# Reshaping a minibinder's interface with a bacterial STAS domain

The surface this binder covers, on a bacterial STAS domain-containing protein, is mostly helical. It has a nonpolar middle of isoleucine, valine and methionine, bordered by serines, glutamates and a lysine. A 90-residue minibinder lays its second and third helices across it. The structures here are computed, as is every verdict on whether a change strengthens binding, weakens it or leaves it alone; nothing is measured.

Target sequence: MADFDLKVTENDGVILVTTNGYLNNYGGEQVASLCLQKISEGKRKFLLNLANTDMVNSIGVSILIEVIEELQGTSGTIAFCNLAPIVEKTFNIMGISKYAKIYANEEEAMAGLA

Starting binder: SPVSPPERKELIGILKILLYIAQKLLEHVEKRYPPDHRFVRFLKWLIGVLKNLIKEAEEKPNVPGLREKVEILINLVKTFIESLIEAESQ

In silico complex, binder last:
Amino acid sequence: MADFDLKVTENDGVILVTTNGYLNNYGGEQVASLCLQKISEGKRKFLLNLANTDMVNSIGVSILIEVIEELQGTSGTIAFCNLAPIVEKTFNIMGISKYAKIYANEEEAMAGLA
Amino acid sequence: SPVSPPERKELIGILKILLYIAQKLLEHVEKRYPPDHRFVRFLKWLIGVLKNLIKEAEEKPNVPGLREKVEILINLVKTFIESLIEAESQ
Repeated sequence: MADFDLKVTENDGVILVTTNGYLNNYGGEQVASLCLQKISEGKRKFLLNLANTDMVNSIGVSILIEVIEELQGTSGTIAFCNLAPIVEKTFNIMGISKYAKIYANEEEAMAGLA
Repeated sequence: SPVSPPERKELIGILKILLYIAQKLLEHVEKRYPPDHRFVRFLKWLIGVLKNLIKEAEEKPNVPGLREKVEILINLVKTFIESLIEAESQ
């Protein structure tokens, strides 16, 4: 049984990725593959809702960095919401928040990405 | 919470060890992977983070959450090494 799921929807021009589980090698690869495919299709606004992701590892972080860098090359935007405290601290330490906004919840994130 | 001056020195020492490890890992990874590979990119990003935190910790008497930051960074280095070992055992 996989310890990671994701759901993808598109709302108001934003690709909403909702994750469930550990953002590690496997989880991160699922997120990266999806985001990079959507970028190749011309999508430029991404929101990752991490409400059900309590942990990330270094490969998960590296994969998010890869997505951030790809979007910067296309003038796209990525944001995060519903981060667990440890995940938010990890993102802040690694400098992810310098390149991607972190919102408390999905509603605020969608408003900020509008 | 604040750390004592001796603990602060110890935490800075740990950060410097992590930096040395990350730099050696980068030397290894650059020989095996192209420059745009996620291992190379992550290590370069991590080295930057470590250098900036060491500088901050040496310049300021109180870095908020320094112990927790070090613990998180230790875990990130550990999980990177595990992933690298797994990748190279293939």

Each mutant is built on the working design, the best so far, and compared with it. All changes are in the binder.

## 1. Positions 68 and 83

Changing E to Q at position 68 and S to T at position 83 is predicted to be harmful. Both lie on the third helix. E68 forms a salt bridge with the target's K89, which neutral Q68 reduces to a hydrogen bond. T83 still touches the target's I59 but lacks the serine's hydrogen bond to N25. Either loss could be responsible, and neither change is kept.

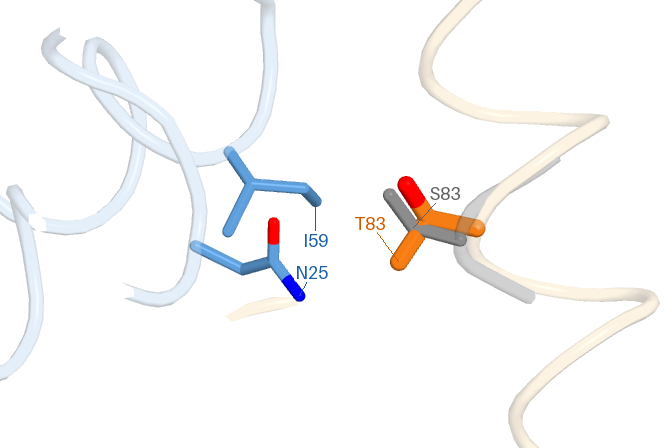
S to T at position 83 beside the target's N25 and I59, with the old side chain gray, the new one orange and target residues blue. These views use one predicted model apiece and draw its polar contacts as dashes; some don't hold up in repeat predictions, and the text doesn't count them.

## 2. Position 76

With L to Q at position 76, predicted affinity holds steady. L76, on the third helix, rests against the target's S58, T90 and M94, and its backbone hydrogen-bonds to S58. Glutamine loses that bond and the T90 contact but still lies against S58 and M94, which may be enough. With nothing gained, leucine stays.

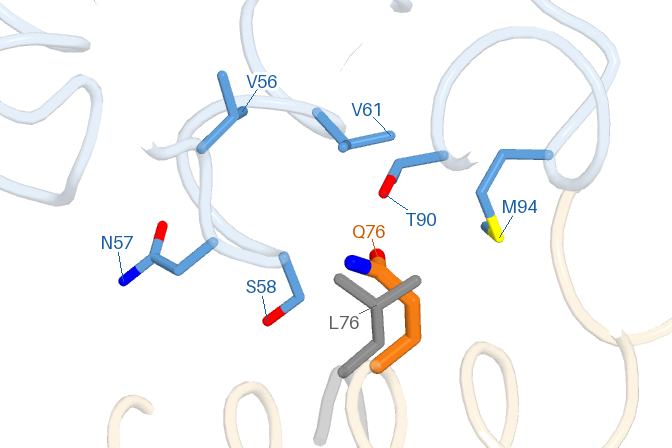
L to Q at position 76, with the target's S58, T90 and M94.

## 3. Position 80

The change of F to Y at position 80 is predicted to be harmless. Both rings sit against the target's I59, and the backbone hydrogen bond to S58 persists. The added hydroxyl finds no target partner, and the working design keeps F80.

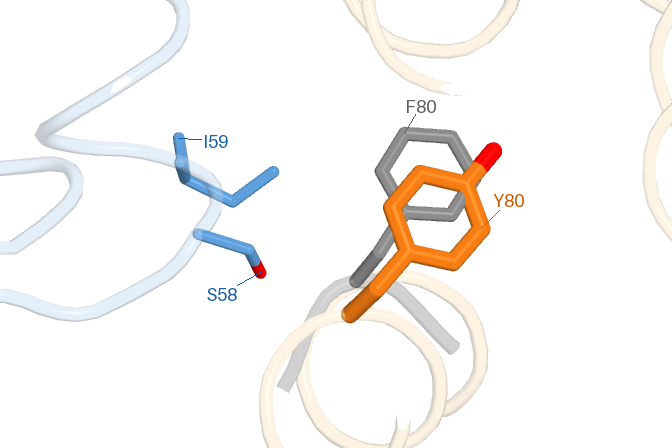
F to Y at position 80, near the target's S58 and I59.

## 4. Positions 79 and 80

The mutant with T to P at position 79 and F to I at position 80 is expected to be a much weaker binder. T79 normally touches the target's N57 and hydrogen-bonds to both the side chain and backbone of S58. P79 and I80 only graze the target, and the binder's F39 and S83 also lose hold of I59.

Proline has neither a hydroxyl nor a backbone NH and may distort the third helix, while isoleucine has less reach than phenylalanine. Their effects cannot be separated, and both are discarded.

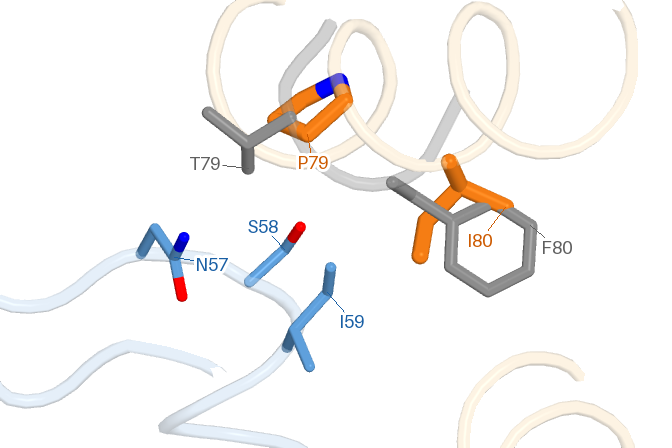
T to P at position 79 and F to I at position 80, with the target's N57, S58 and I59.

## 5. Position 39

F to K at position 39, on the second helix, is neither favored nor disfavored by the calculation. The ring lies against the target's I59, whereas lysine makes no lasting contact. That contact seems dispensable, perhaps because the binder's F80 and S83 also cover I59. The change is not adopted.

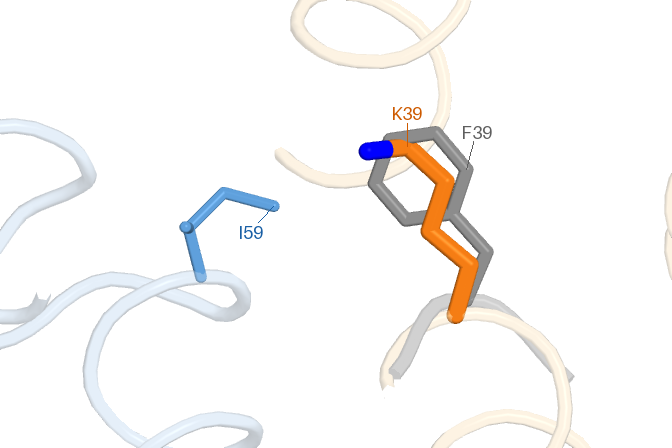
F to K at position 39, near the target's I59.

## 6. Position 38

Predicted affinity decreases sharply with R to E at position 38. From the second helix, R38 forms salt bridges with the target's E29 and E66 and leans on I63. The mutant cannot be placed reliably on the target, so its contacts are unknown. A negative charge facing those glutamates would plausibly turn attraction into repulsion. Arginine stays.

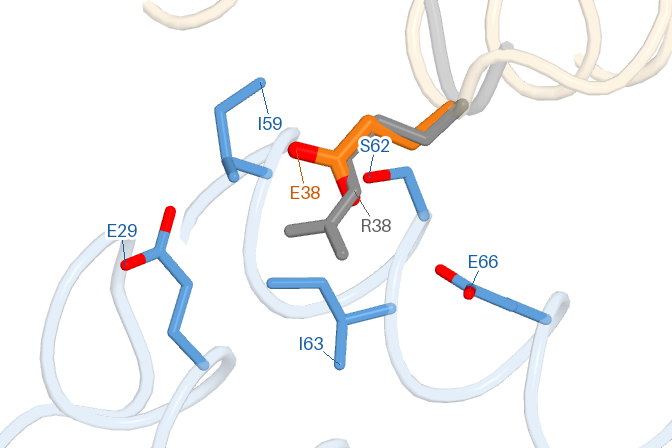
R to E at position 38, laid onto the earlier design's pose, with the target's E29, I63 and E66.

## 7. Positions 38 and 45

Combining R to H at position 38 with W to R at position 45 gives a mutant predicted to bind more tightly. H38 gives up the arginine's salt bridges, instead touching the target's I59 and making a backbone hydrogen bond to S62.

Farther along the second helix, W45 contacts the target's I65 and Y99 and hydrogen-bonds to the backbone of M94. R45 loses Y99 but keeps the rest, lies against M94 and adds a salt bridge with E69. Arginine's hydrocarbon stem and charged tip may suit this border between nonpolar and acidic surface, though the mutant cannot show which change helps. Both enter the working design.

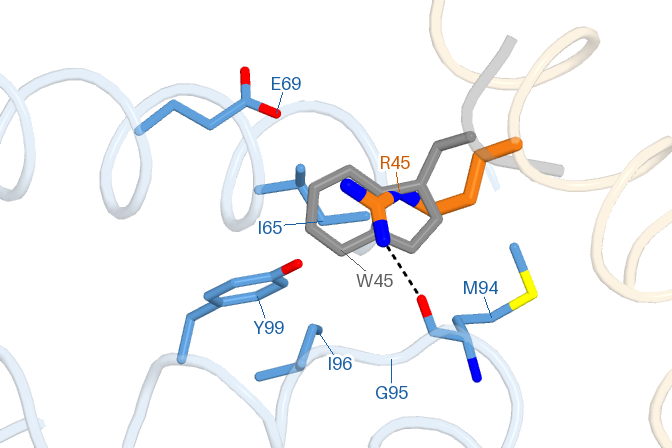
W to R at position 45, with the target's I65, E69, M94 and Y99.

## 8. Position 68

E to D at position 68 leaves predicted affinity about the same. The shorter side chain no longer lies against the target's K89 but keeps the salt bridge, suggesting that length matters little here. E68 is retained.

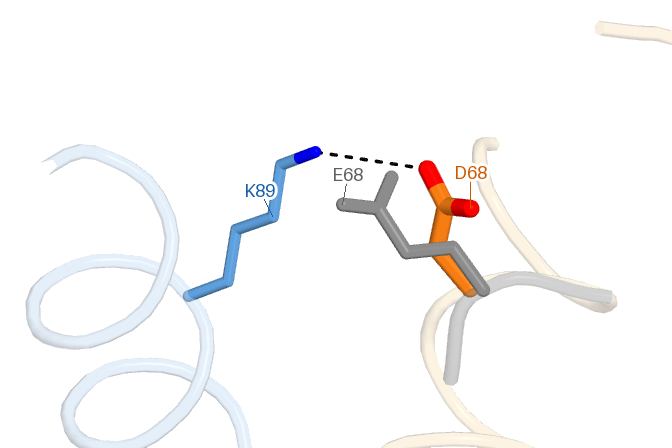
E to D at position 68, beside the target's K89.

## 9. Position 73

The calculation strongly disfavors L to K at position 73. L73, on the third helix, makes a nonpolar contact with the target's I93, and the lysine mutant has no dependable modelled position on the target. Burying a charge may be costly, either at the interface or between the binder's own helices. The change is dropped.

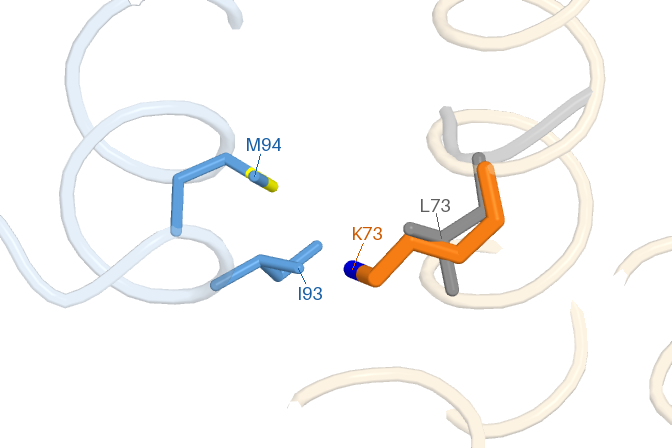
L to K at position 73, laid onto the earlier design's pose, near the target's I93 and M94.

## 10. Position 46

Changing L to V at position 46 is predicted to make little difference. Valine still reaches the target's M94 from the second helix, although the binder's nearby V49 loses contact with it. A smaller nonpolar side chain seems sufficient, but offers no advantage, so L46 remains.

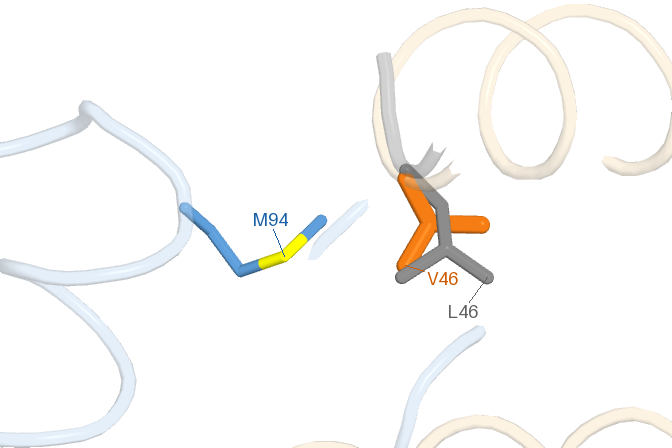
L to V at position 46, beside the target's M94.

## 11. Positions 38 and 83

With H to F at position 38 and S to A at position 83, the design is predicted to bind more weakly. F38 keeps the histidine's contacts and also rests against the target's S62, while A83 touches I59 just as the serine now does. These contacts do not explain the decline, and neither change is carried forward.

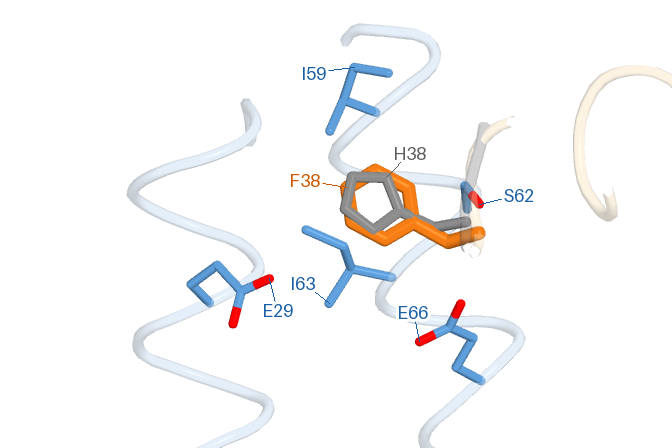
H to F at position 38, with the target's I59, S62 and nearby E29 and E66.

## 12. Position 75

N to W at position 75 is predicted to be helpful. This third-helix asparagine has no consistent contact with the target. Tryptophan reaches a target loop, settling against M55 and hydrogen-bonding to the backbone of V56. Its broad ring, which carries an NH donor, probably helps by extending the interface onto new surface. W75 joins the working design.

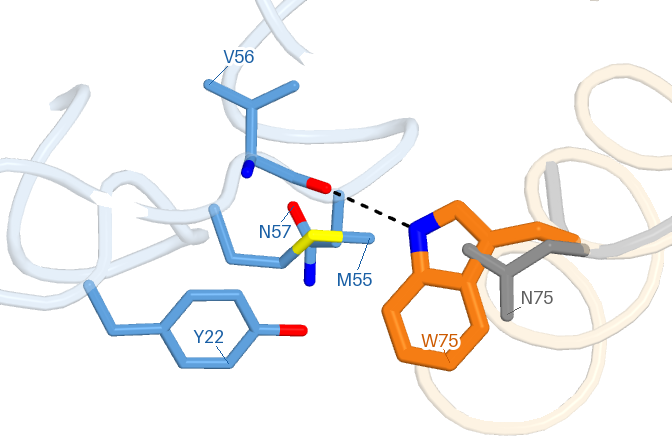
N to W at position 75, with the target's Y22, M55 and V56.

## 13. Position 75

W to Y at position 75 is expected to give an equally strong binder. Tyrosine preserves the contacts with the target's M55 and V56 and adds a hydrogen bond to Y22. Elsewhere, the binder's R41 gains contact with E66, while its L76 no longer rests against S58. Either aromatic ring with a hydrogen-bond donor appears to fit, and tryptophan stays.

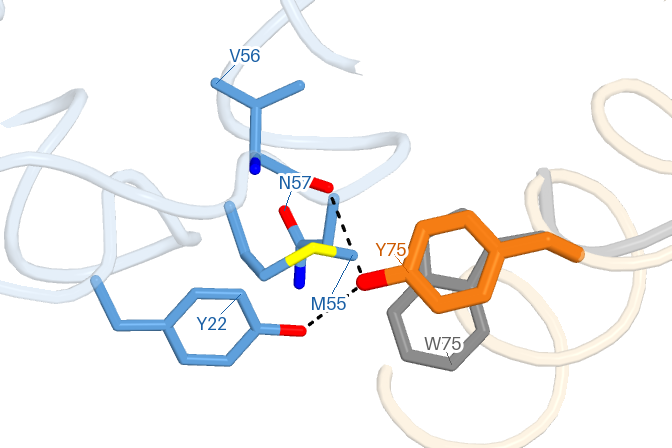
W to Y at position 75, with the target's Y22, M55 and V56.

## 14. Position 38

Predicted affinity increases with H to R at position 38. In the current working design, histidine only brushes the target's I59, S62 and E66. Arginine restores the salt bridges with E29 and E66 and lies along I63 and E66, so a long, positive side chain seems the best match for this acidic patch. R38 is carried forward.

The result also suggests that the gain in mutant 7 comes from R45, although that change is never tested alone.

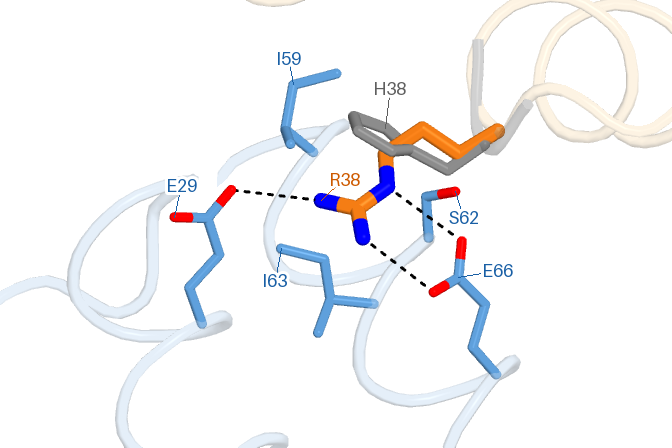
H to R at position 38, with the target's E29, I63 and E66.

## 15. Positions 38 and 86

The pairing of R to I at position 38 and E to P at position 86 is disfavored by the calculation. Isoleucine cannot form salt bridges and only skims the target's S62, I63 and E66. Near the end of the third helix, E86 has a faint contact with the target's N25 that proline lacks. Losing arginine is a plausible cause, but proline may also disturb the helix. Both changes are set aside.

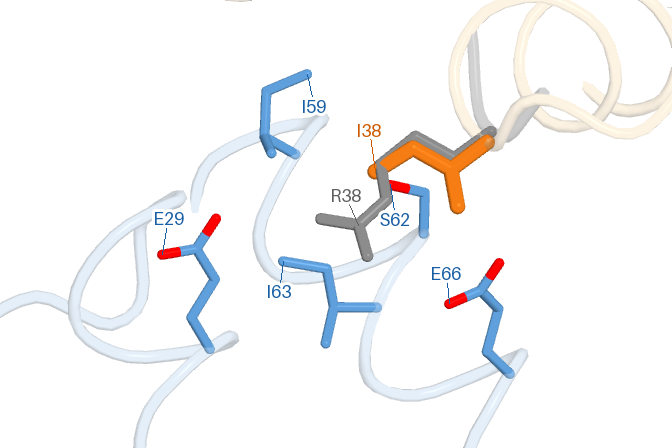
R to I at position 38, with the target's E29, S62, I63 and E66.

## 16. Position 69

K to V at position 69 is predicted to be harmless. Both side chains touch the target's I93 from the third helix, so lysine probably contributes through its hydrocarbon stem more than its charge. The working design keeps K69.

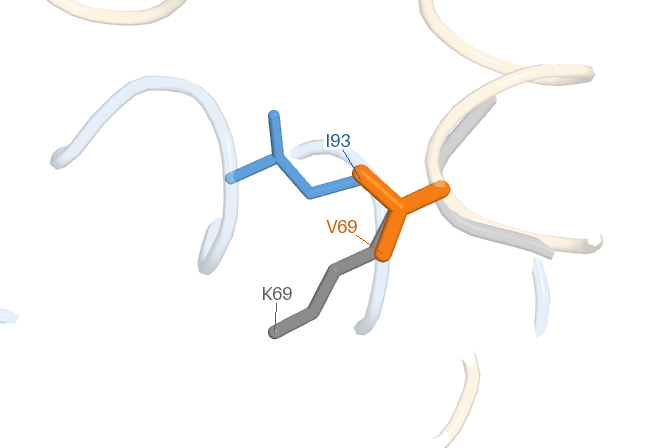
K to V at position 69, beside the target's I93.

## The final design

Mutant 14 is the best overall. It differs from the start by W to R at position 45 and N to W at position 75, and is expected to be a much stronger binder, with a confidently modelled interface. In this model W75 also rests against the target's Y22. R45 keeps its contacts with I65 and M94, but only R41 forms a salt bridge with E69.

Final binder: SPVSPPERKELIGILKILLYIAQKLLEHVEKRYPPDHRFVRFLKRLIGVLKNLIKEAEEKPNVPGLREKVEILIWLVKTFIESLIEAESQ

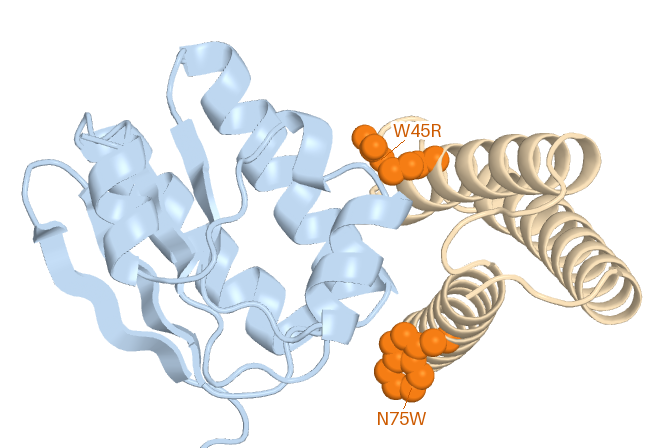
The final complex, with the target pale blue, the binder pale orange and side chains that differ from the start as orange spheres.

## What this target wants from a binder

The predictions favor positive charge toward the target's glutamates, most clearly arginine at binder position 38, facing E29 and E66. They also appear to favor arginine at 45, over I65 and M94. At 75 they favor tryptophan or tyrosine, covering M55 and bonding to the backbone of V56.

The modelled nonpolar center rests on the binder's F42, L46, I72, L73 and L76, around the target's I93 and M94, though F42 and I72 are never varied. Beside the target's S58 and I59, the favored arrangement is threonine at 79 with an aromatic ring at 80. Either acidic residue serves at 68, opposite K89, and positions 39, 46, 69 and 76 each tolerate the substitution tried.

The calculations argue most strongly against glutamate at 38, lysine at 73, and proline at 79 together with isoleucine at 80. Mutants with a nonpolar residue at 38 or a replacement for S83 are also disfavored, but each carries another change, so those warnings are less certain.